User: The target is the GrpE HSP-70 cofactor from Alphaproteobacteria.

Target sequence: MIFVAGTMTMNPEIIDDFKAEVAAMVDKVRAEDGCLHYSLLVEDADKGLVNVLEKWRDDDALLVHFGQPWIMAFFEKFFPHMQDTTVKVFDISGERPLPGSE

Starting nanobody: EVQLVESGGGLVQPGRSLTLSCAASGFDVSSYLMTWYRQAPGKQRELVAFIIRRVIEYADSVKGRFTISRDNAKNSIYLQMNSLRPEDTALYYCAAYDYPKAYSKGPEEYWGQGTQVTVSS

The two are predicted to dock like this:
Amino acid sequence: MIFVAGTMTMNPEIIDDFKAEVAAMVDKVRAEDGCLHYSLLVEDADKGLVNVLEKWRDDDALLVHFGQPWIMAFFEKFFPHMQDTTVKVFDISGERPLPGSE
Amino acid sequence: EVQLVESGGGLVQPGRSLTLSCAASGFDVSSYLMTWYRQAPGKQRELVAFIIRRVIEYADSVKGRFTISRDNAKNSIYLQMNSLRPEDTALYYCAAYDYPKAYSKGPEEYWGQGTQVTVSS
Repeated sequence: MIFVAGTMTMNPEIIDDFKAEVAAMVDKVRAEDGCLHYSLLVEDADKGLVNVLEKWRDDDALLVHFGQPWIMAFFEKFFPHMQDTTVKVFDISGERPLPGSE
Repeated sequence: EVQLVESGGGLVQPGRSLTLSCAASGFDVSSYLMTWYRQAPGKQRELVAFIIRRVIEYADSVKGRFTISRDNAKNSIYLQMNSLRPEDTALYYCAAYDYPKAYSKGPEEYWGQGTQVTVSS
């Protein structure tokens, strides 16, 4: 199980279009085999700051996701407006409840 | 300096087989998402198959008839096309996409010029 997590900063002028495109595709992404969670969430529209949190079963599920032409088109549309990006894959060794939530 | 060169297209009869090749230079095919697309006259370009690492996917219309493969030593990908049909007639393109850079340095996408496949009696 893996997380894809971090932040993207983009030109604030495009942020409303970005939100609309994400909203239009998110259900389709979440229906993909091996997608366990998917969120590209605007934290601060004036700064163009977006939080990325995705959960995938494994690398293979993530790679199939990247192979979708409509995902490649999404990145092609929005990347010219990105100013900074820190998104990484994190290997997850396990899950446990919040302390005291038994 | 990145180049993709397709070859192996031609005129064949229905039911026959054909192998397309895509030779890459300037990058390792093992590190990229490698894709075959096709475009028939009057139609939009459509995905045929892709290979990335050990993951292989096919369009439903070709599944069971076409096989994508990769030869790292020759830095090439192939499309074995069996049981060809007139509807497989199209210009076939090889493409490479640097998916790890999509989030960090931007998508880099490279295309070949295409090779024509014509299936006709």

Expert: All structures and binding outcomes discussed here are computed, not measured.

User: Numbering each chain sequentially, what does I52V do in the binder's CDR2?

Expert: It ranks better and becomes the template. Valine rests against target Leu63 just as isoleucine does, and binder Leu33 gains a contact with target Gly67. The shorter side chain may let the neighbouring loops settle closer.

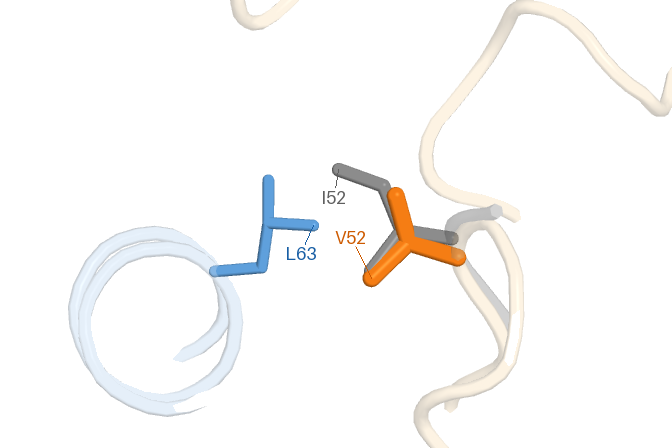
I52V beside target Leu63, with the old side chain in gray, the new one in orange and the target in blue. Throughout, dashed lines are the polar contacts of just the one model drawn; the text goes by what most predictions agree on, which may be fewer bonds.

User: What about A102P in CDR3?

Expert: Predicted binding is reduced, so alanine stays. Proline keeps the contact with target Phe75 and adds Phe66, but binder Leu33 loses target Gly67, and binder Pro107 loses target Glu76 and Phe79. Proline's constrained backbone may reshape the loop at the expense of other contacts.

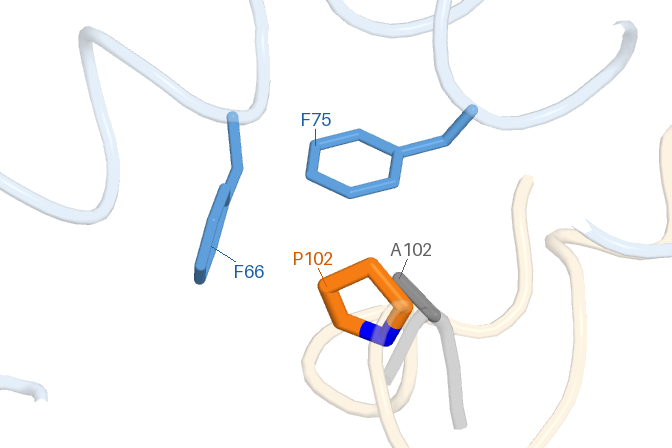
A102P with target Phe66 and Phe75.

User: And F50Q in CDR2?

Expert: This variant ranks worse and is dropped. Binder Phe50 lies against Val64 and Gly67 on a target helix, and with glutamine the complex cannot be modelled reliably. A flexible, polar amide is probably a poor substitute for a flat, nonpolar ring on this surface.

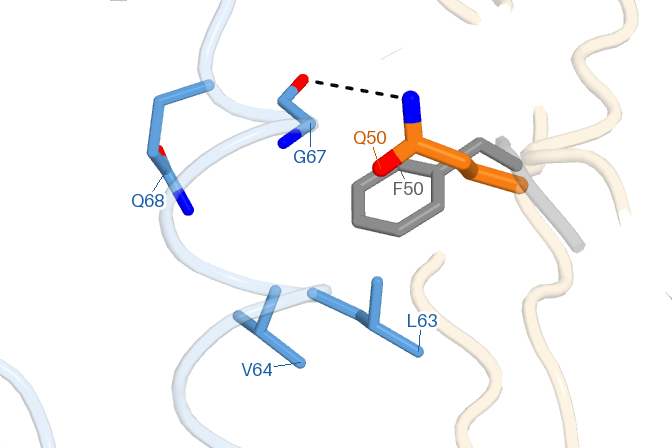
F50Q with target Leu63, Val64, Gly67 and Gln68.

User: How does P107G in CDR3 fare?

Expert: It is predicted to bind better and joins the template. Proline contacts target Phe75, Glu76 and Phe79, whereas glycine only grazes Glu76. Meanwhile, Tyr37 in the binder's framework reaches target Pro69. The local contacts do not explain the gain, though a more flexible loop might seat the binder better.

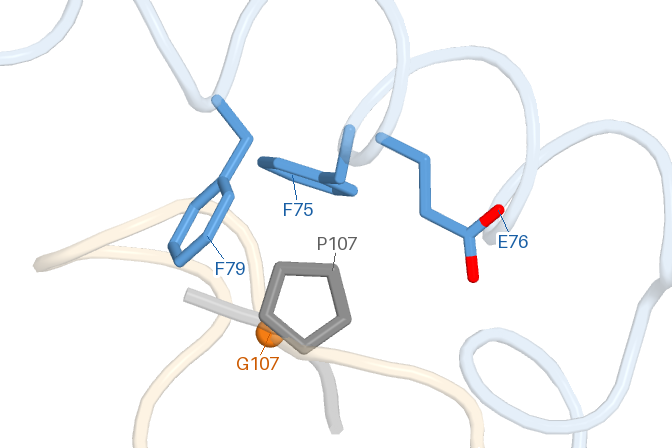
P107G with target Phe75, Glu76 and Phe79.

User: What happens with F50H?

Expert: Predicted binding is sharply reduced, and the template keeps Phe50. Its packing on target Val64 and Gly67 gives way to a complex too uncertain to interpret. Histidine is aromatic but smaller and more polar, which suggests that a ring alone is not enough.

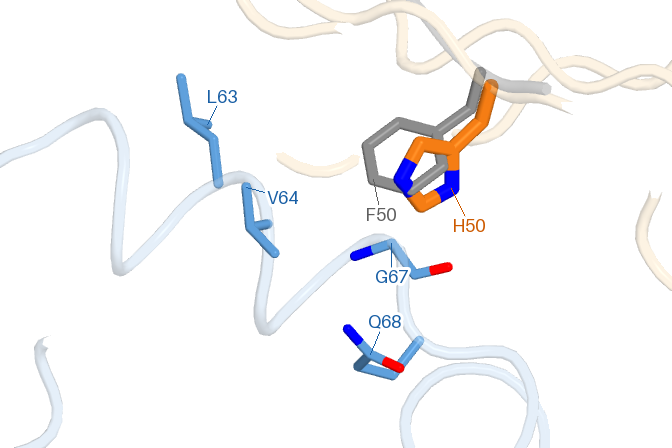
F50H with target Leu63, Val64, Gly67 and Gln68.

User: And Y99F in CDR3?

Expert: It is far less likely to bind, by the model, so tyrosine stays. Binder Tyr99 sits against target Leu63 and Phe66, while the variant has no dependable placement. Only a hydroxyl is removed, and it has no identified hydrogen bond to the target, so the contacts leave this large loss unexplained.

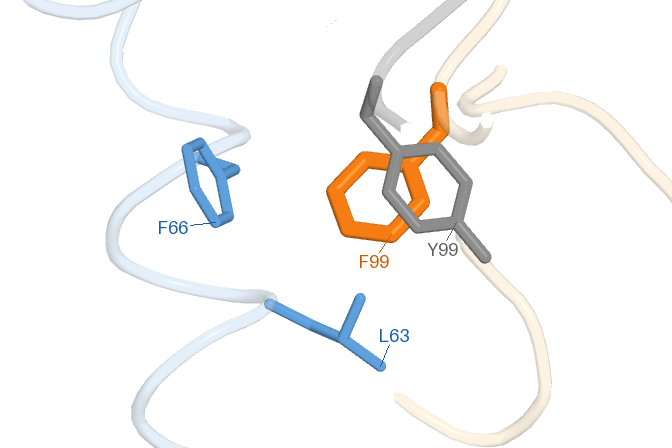
Y99F with target Leu63 and Phe66.

User: What does E57M do in CDR2?

Expert: Predicted binding is essentially unchanged, and the template keeps Glu57. Glutamate leans on target Val64, whereas methionine finds no lasting partner. That contact seems to contribute little.

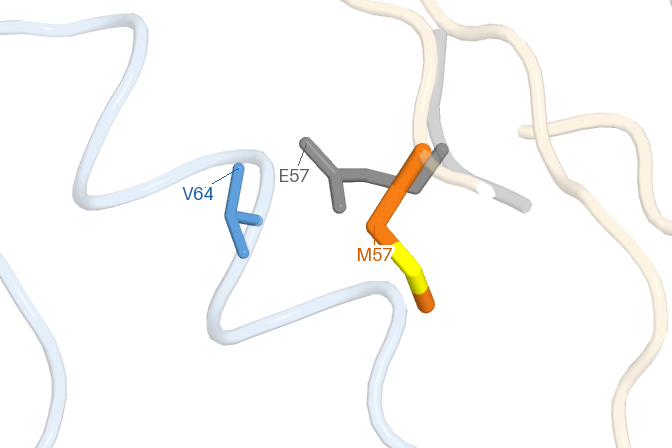
E57M with target Val64.

User: How about E109I in CDR3?

Expert: It ranks far better and is carried forward. Binder Glu109 puts a negative charge near target Glu76, while isoleucine packs against both Glu76 and Met72. Relief of repulsion and new nonpolar packing probably both help. Binder Tyr37, Tyr97 and Tyr103 also gain contacts with target Met72, Phe66 and Met8, respectively, although binder Leu33 loses Met72.

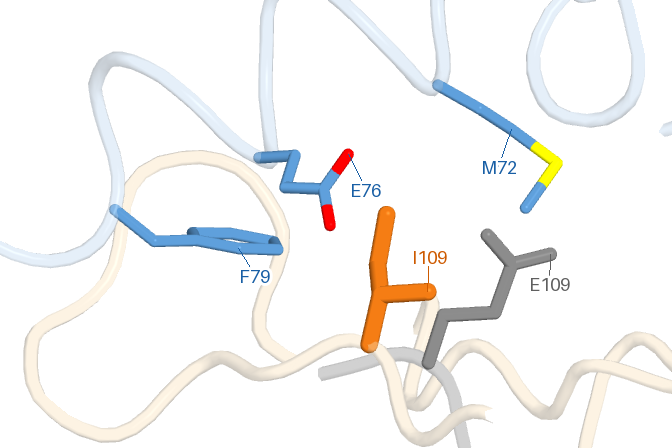
E109I with target Met72, Glu76 and Phe79.

User: What comes of S104W in the same loop?

Expert: It is predicted to bind far worse and is discarded. Serine brushes target Phe79, Met82, Gln83 and Thr85, while tryptophan presses on Thr85. Binder Tyr103 gains target Val4, but binder Tyr37 loses target Met72, and binder Tyr97 and Ala102 both lose target Phe66. Fitting in the bulky, rigid ring may pull the binder off these helical residues.

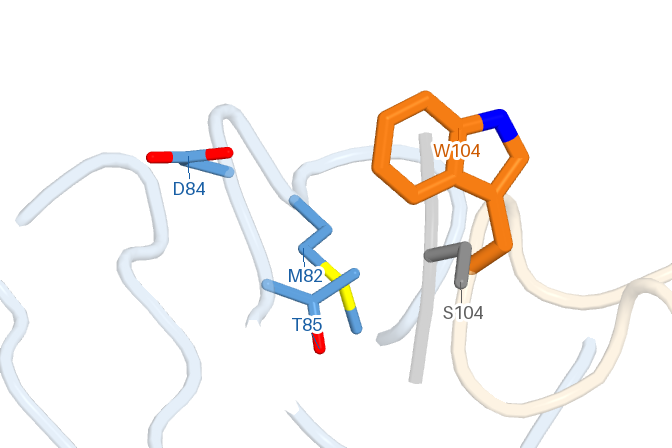
S104W with target Met82, Asp84 and Thr85.

User: And Y97D, near the start of CDR3?

Expert: It ranks about the same, so the template stands. Tyrosine packs against target Phe66 and Phe79, whereas aspartate only skims them and Met72. Binder Thr35 now meets target Met72, and binder Ile109 meets target Phe79, which may offset the missing ring.

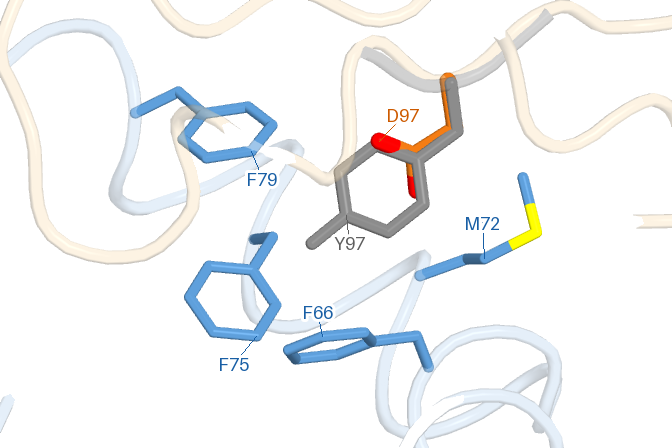
Y97D with target Phe66, Met72, Phe75 and Phe79.

User: What is the effect of Y103A in CDR3?

Expert: Predicted binding is reduced, so Tyr103 is retained. Its ring nestles among target Met8, Leu40, Val52, Phe75 and Val87, and it hydrogen bonds to target Glu54 and the Thr85 backbone. Alanine makes only a backbone hydrogen bond with Val87.

Elsewhere, binder Ser104 gains a backbone hydrogen bond with target Thr85, binder Ala102 trades target Phe66 and Phe75 for Phe79, and binder Val55 loses target Leu63. The new contacts apparently cannot make up for vacating the pocket.

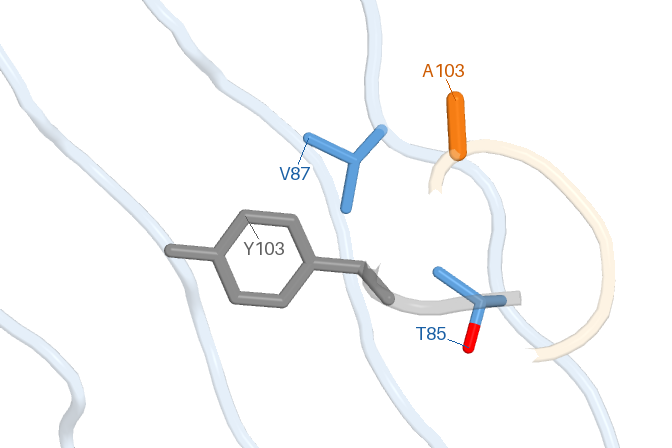
Y103A with target Thr85 and Val87, the old binder overlaid on the new pose.

User: How does L33H in CDR1 do?

Expert: It is less likely to bind, by the model, and leucine stays. Histidine keeps the contacts with target Phe66 and Gly67 and adds a hydrogen bond to the Gly67 backbone. Binder Ile109 gains target Phe79, while binder Tyr37 loses target Pro69. Taking a polar ring out of water may cost more than the new bond returns.

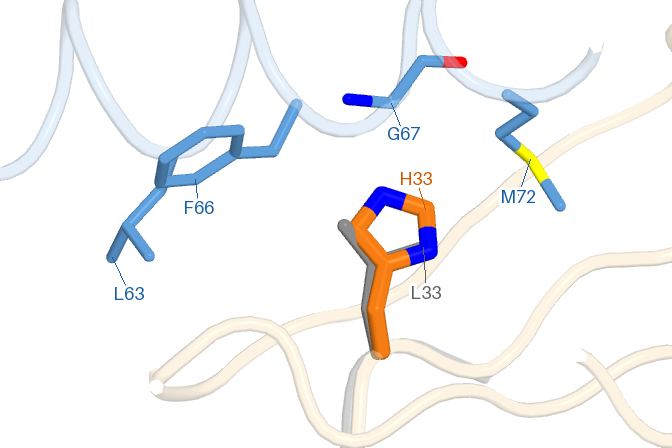
L33H with target Leu63, Phe66, Gly67 and Met72.

User: What about S104M?

Expert: Predicted binding is about unchanged, and the template keeps serine. Methionine replaces serine's glancing contacts with packing on target Thr85. Unlike tryptophan, it may be flexible enough to fit without disturbing its neighbours.

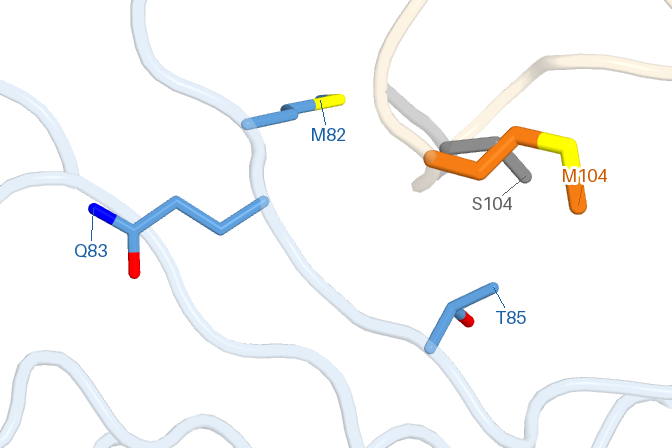
S104M with target Met82, Gln83 and Thr85.

User: And K105A, one residue along?

Expert: It ranks roughly level with the template and is not adopted. Both lysine and alanine lie against target Gln83, and alanine adds a hydrogen bond between their backbones. The long, charged side chain appears dispensable.

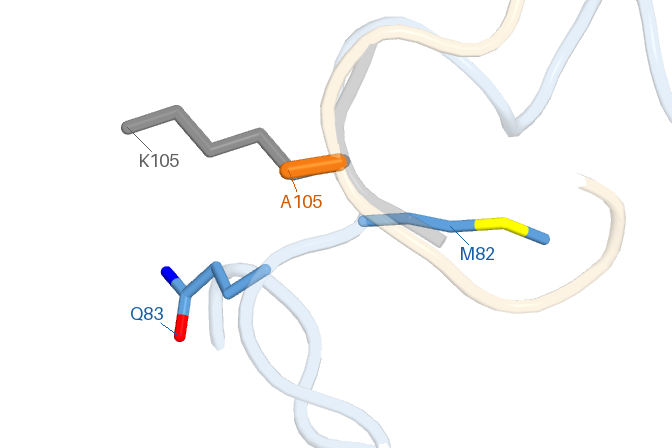
K105A with target Met82 and Gln83.

User: What does Y97F do?

Expert: Predicted binding is improved, and the mutation enters the template. Phenylalanine keeps tyrosine's contacts with target Phe66 and Phe79 and adds Met72 and Phe75. Binder Thr35 gains target Met72 and binder Ile109 gains target Phe79, but Y97D brings those too, without benefit. The likelier cause is therefore a fully nonpolar ring fitting this hydrophobic cluster.

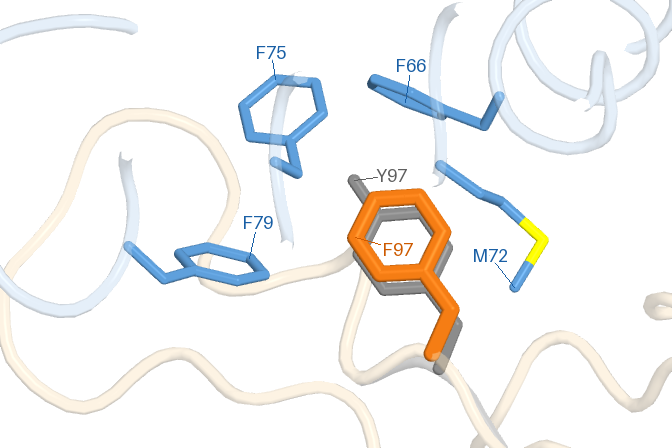
Y97F with target Phe66, Met72, Phe75 and Phe79.

User: How does K105A fare on this template?

Expert: Again it ranks about the same, so lysine stays. Here both residues contact target Gln83 and form the backbone hydrogen bond with it, an interaction that needs no particular side chain.

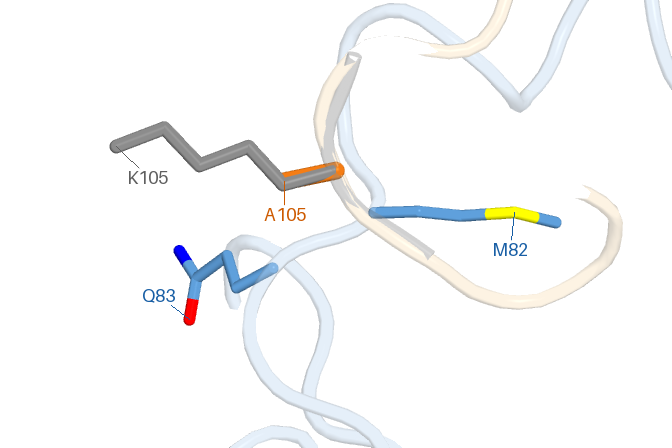
K105A beside target Met82 and Gln83.

User: Which design is best overall?

Expert: The variant with I52V+Y97F+P107G+E109I, which is predicted to bind far better than the starting nanobody and has a confidently modelled interface.

Final sequence: EVQLVESGGGLVQPGRSLTLSCAASGFDVSSYLMTWYRQAPGKQRELVAFIVRRVIEYADSVKGRFTISRDNAKNSIYLQMNSLRPEDTALYYCAAFDYPKAYSKGGEIYWGQGTQVTVSS

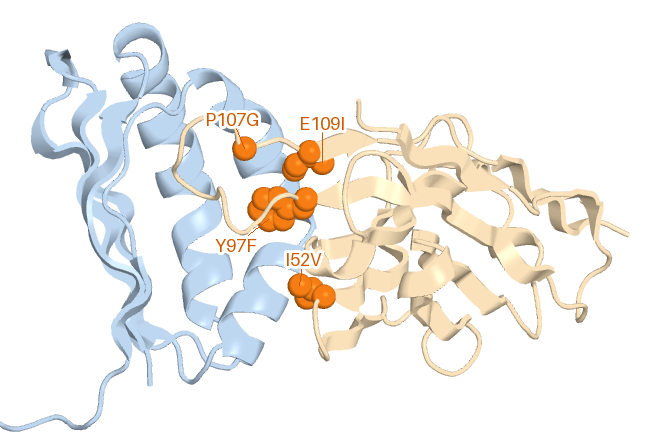
The whole final complex, with the target in pale blue, the binder in pale orange and the mutated side chains as orange spheres.

User: What does this target want from a binder?

Expert: The predictions favor nonpolar side chains against the helical patch of target Phe66, Met72, Phe75 and Phe79, supplied by binder Phe97 and Ile109. They also favor binder Phe50 over target Val64 and Gly67, binder Tyr99 against target Leu63 and Phe66, and binder Tyr103 in the hydrophobic pocket beside target Glu54. The smaller residue of each pair tried does better at binder Val52, Ala102 and Gly107.

Binder Arg45, Arg53 and Arg54 form modelled salt bridges with target Glu76, Asp59 and Asp60, respectively, though no variant tests them. Binder positions 57 and 105 tolerate the mutations tried.

In the binder, the predictions argue against a negative charge at 109, polar replacements at 33 and 50, phenylalanine at 99, proline at 102, alanine at 103 and tryptophan at 104.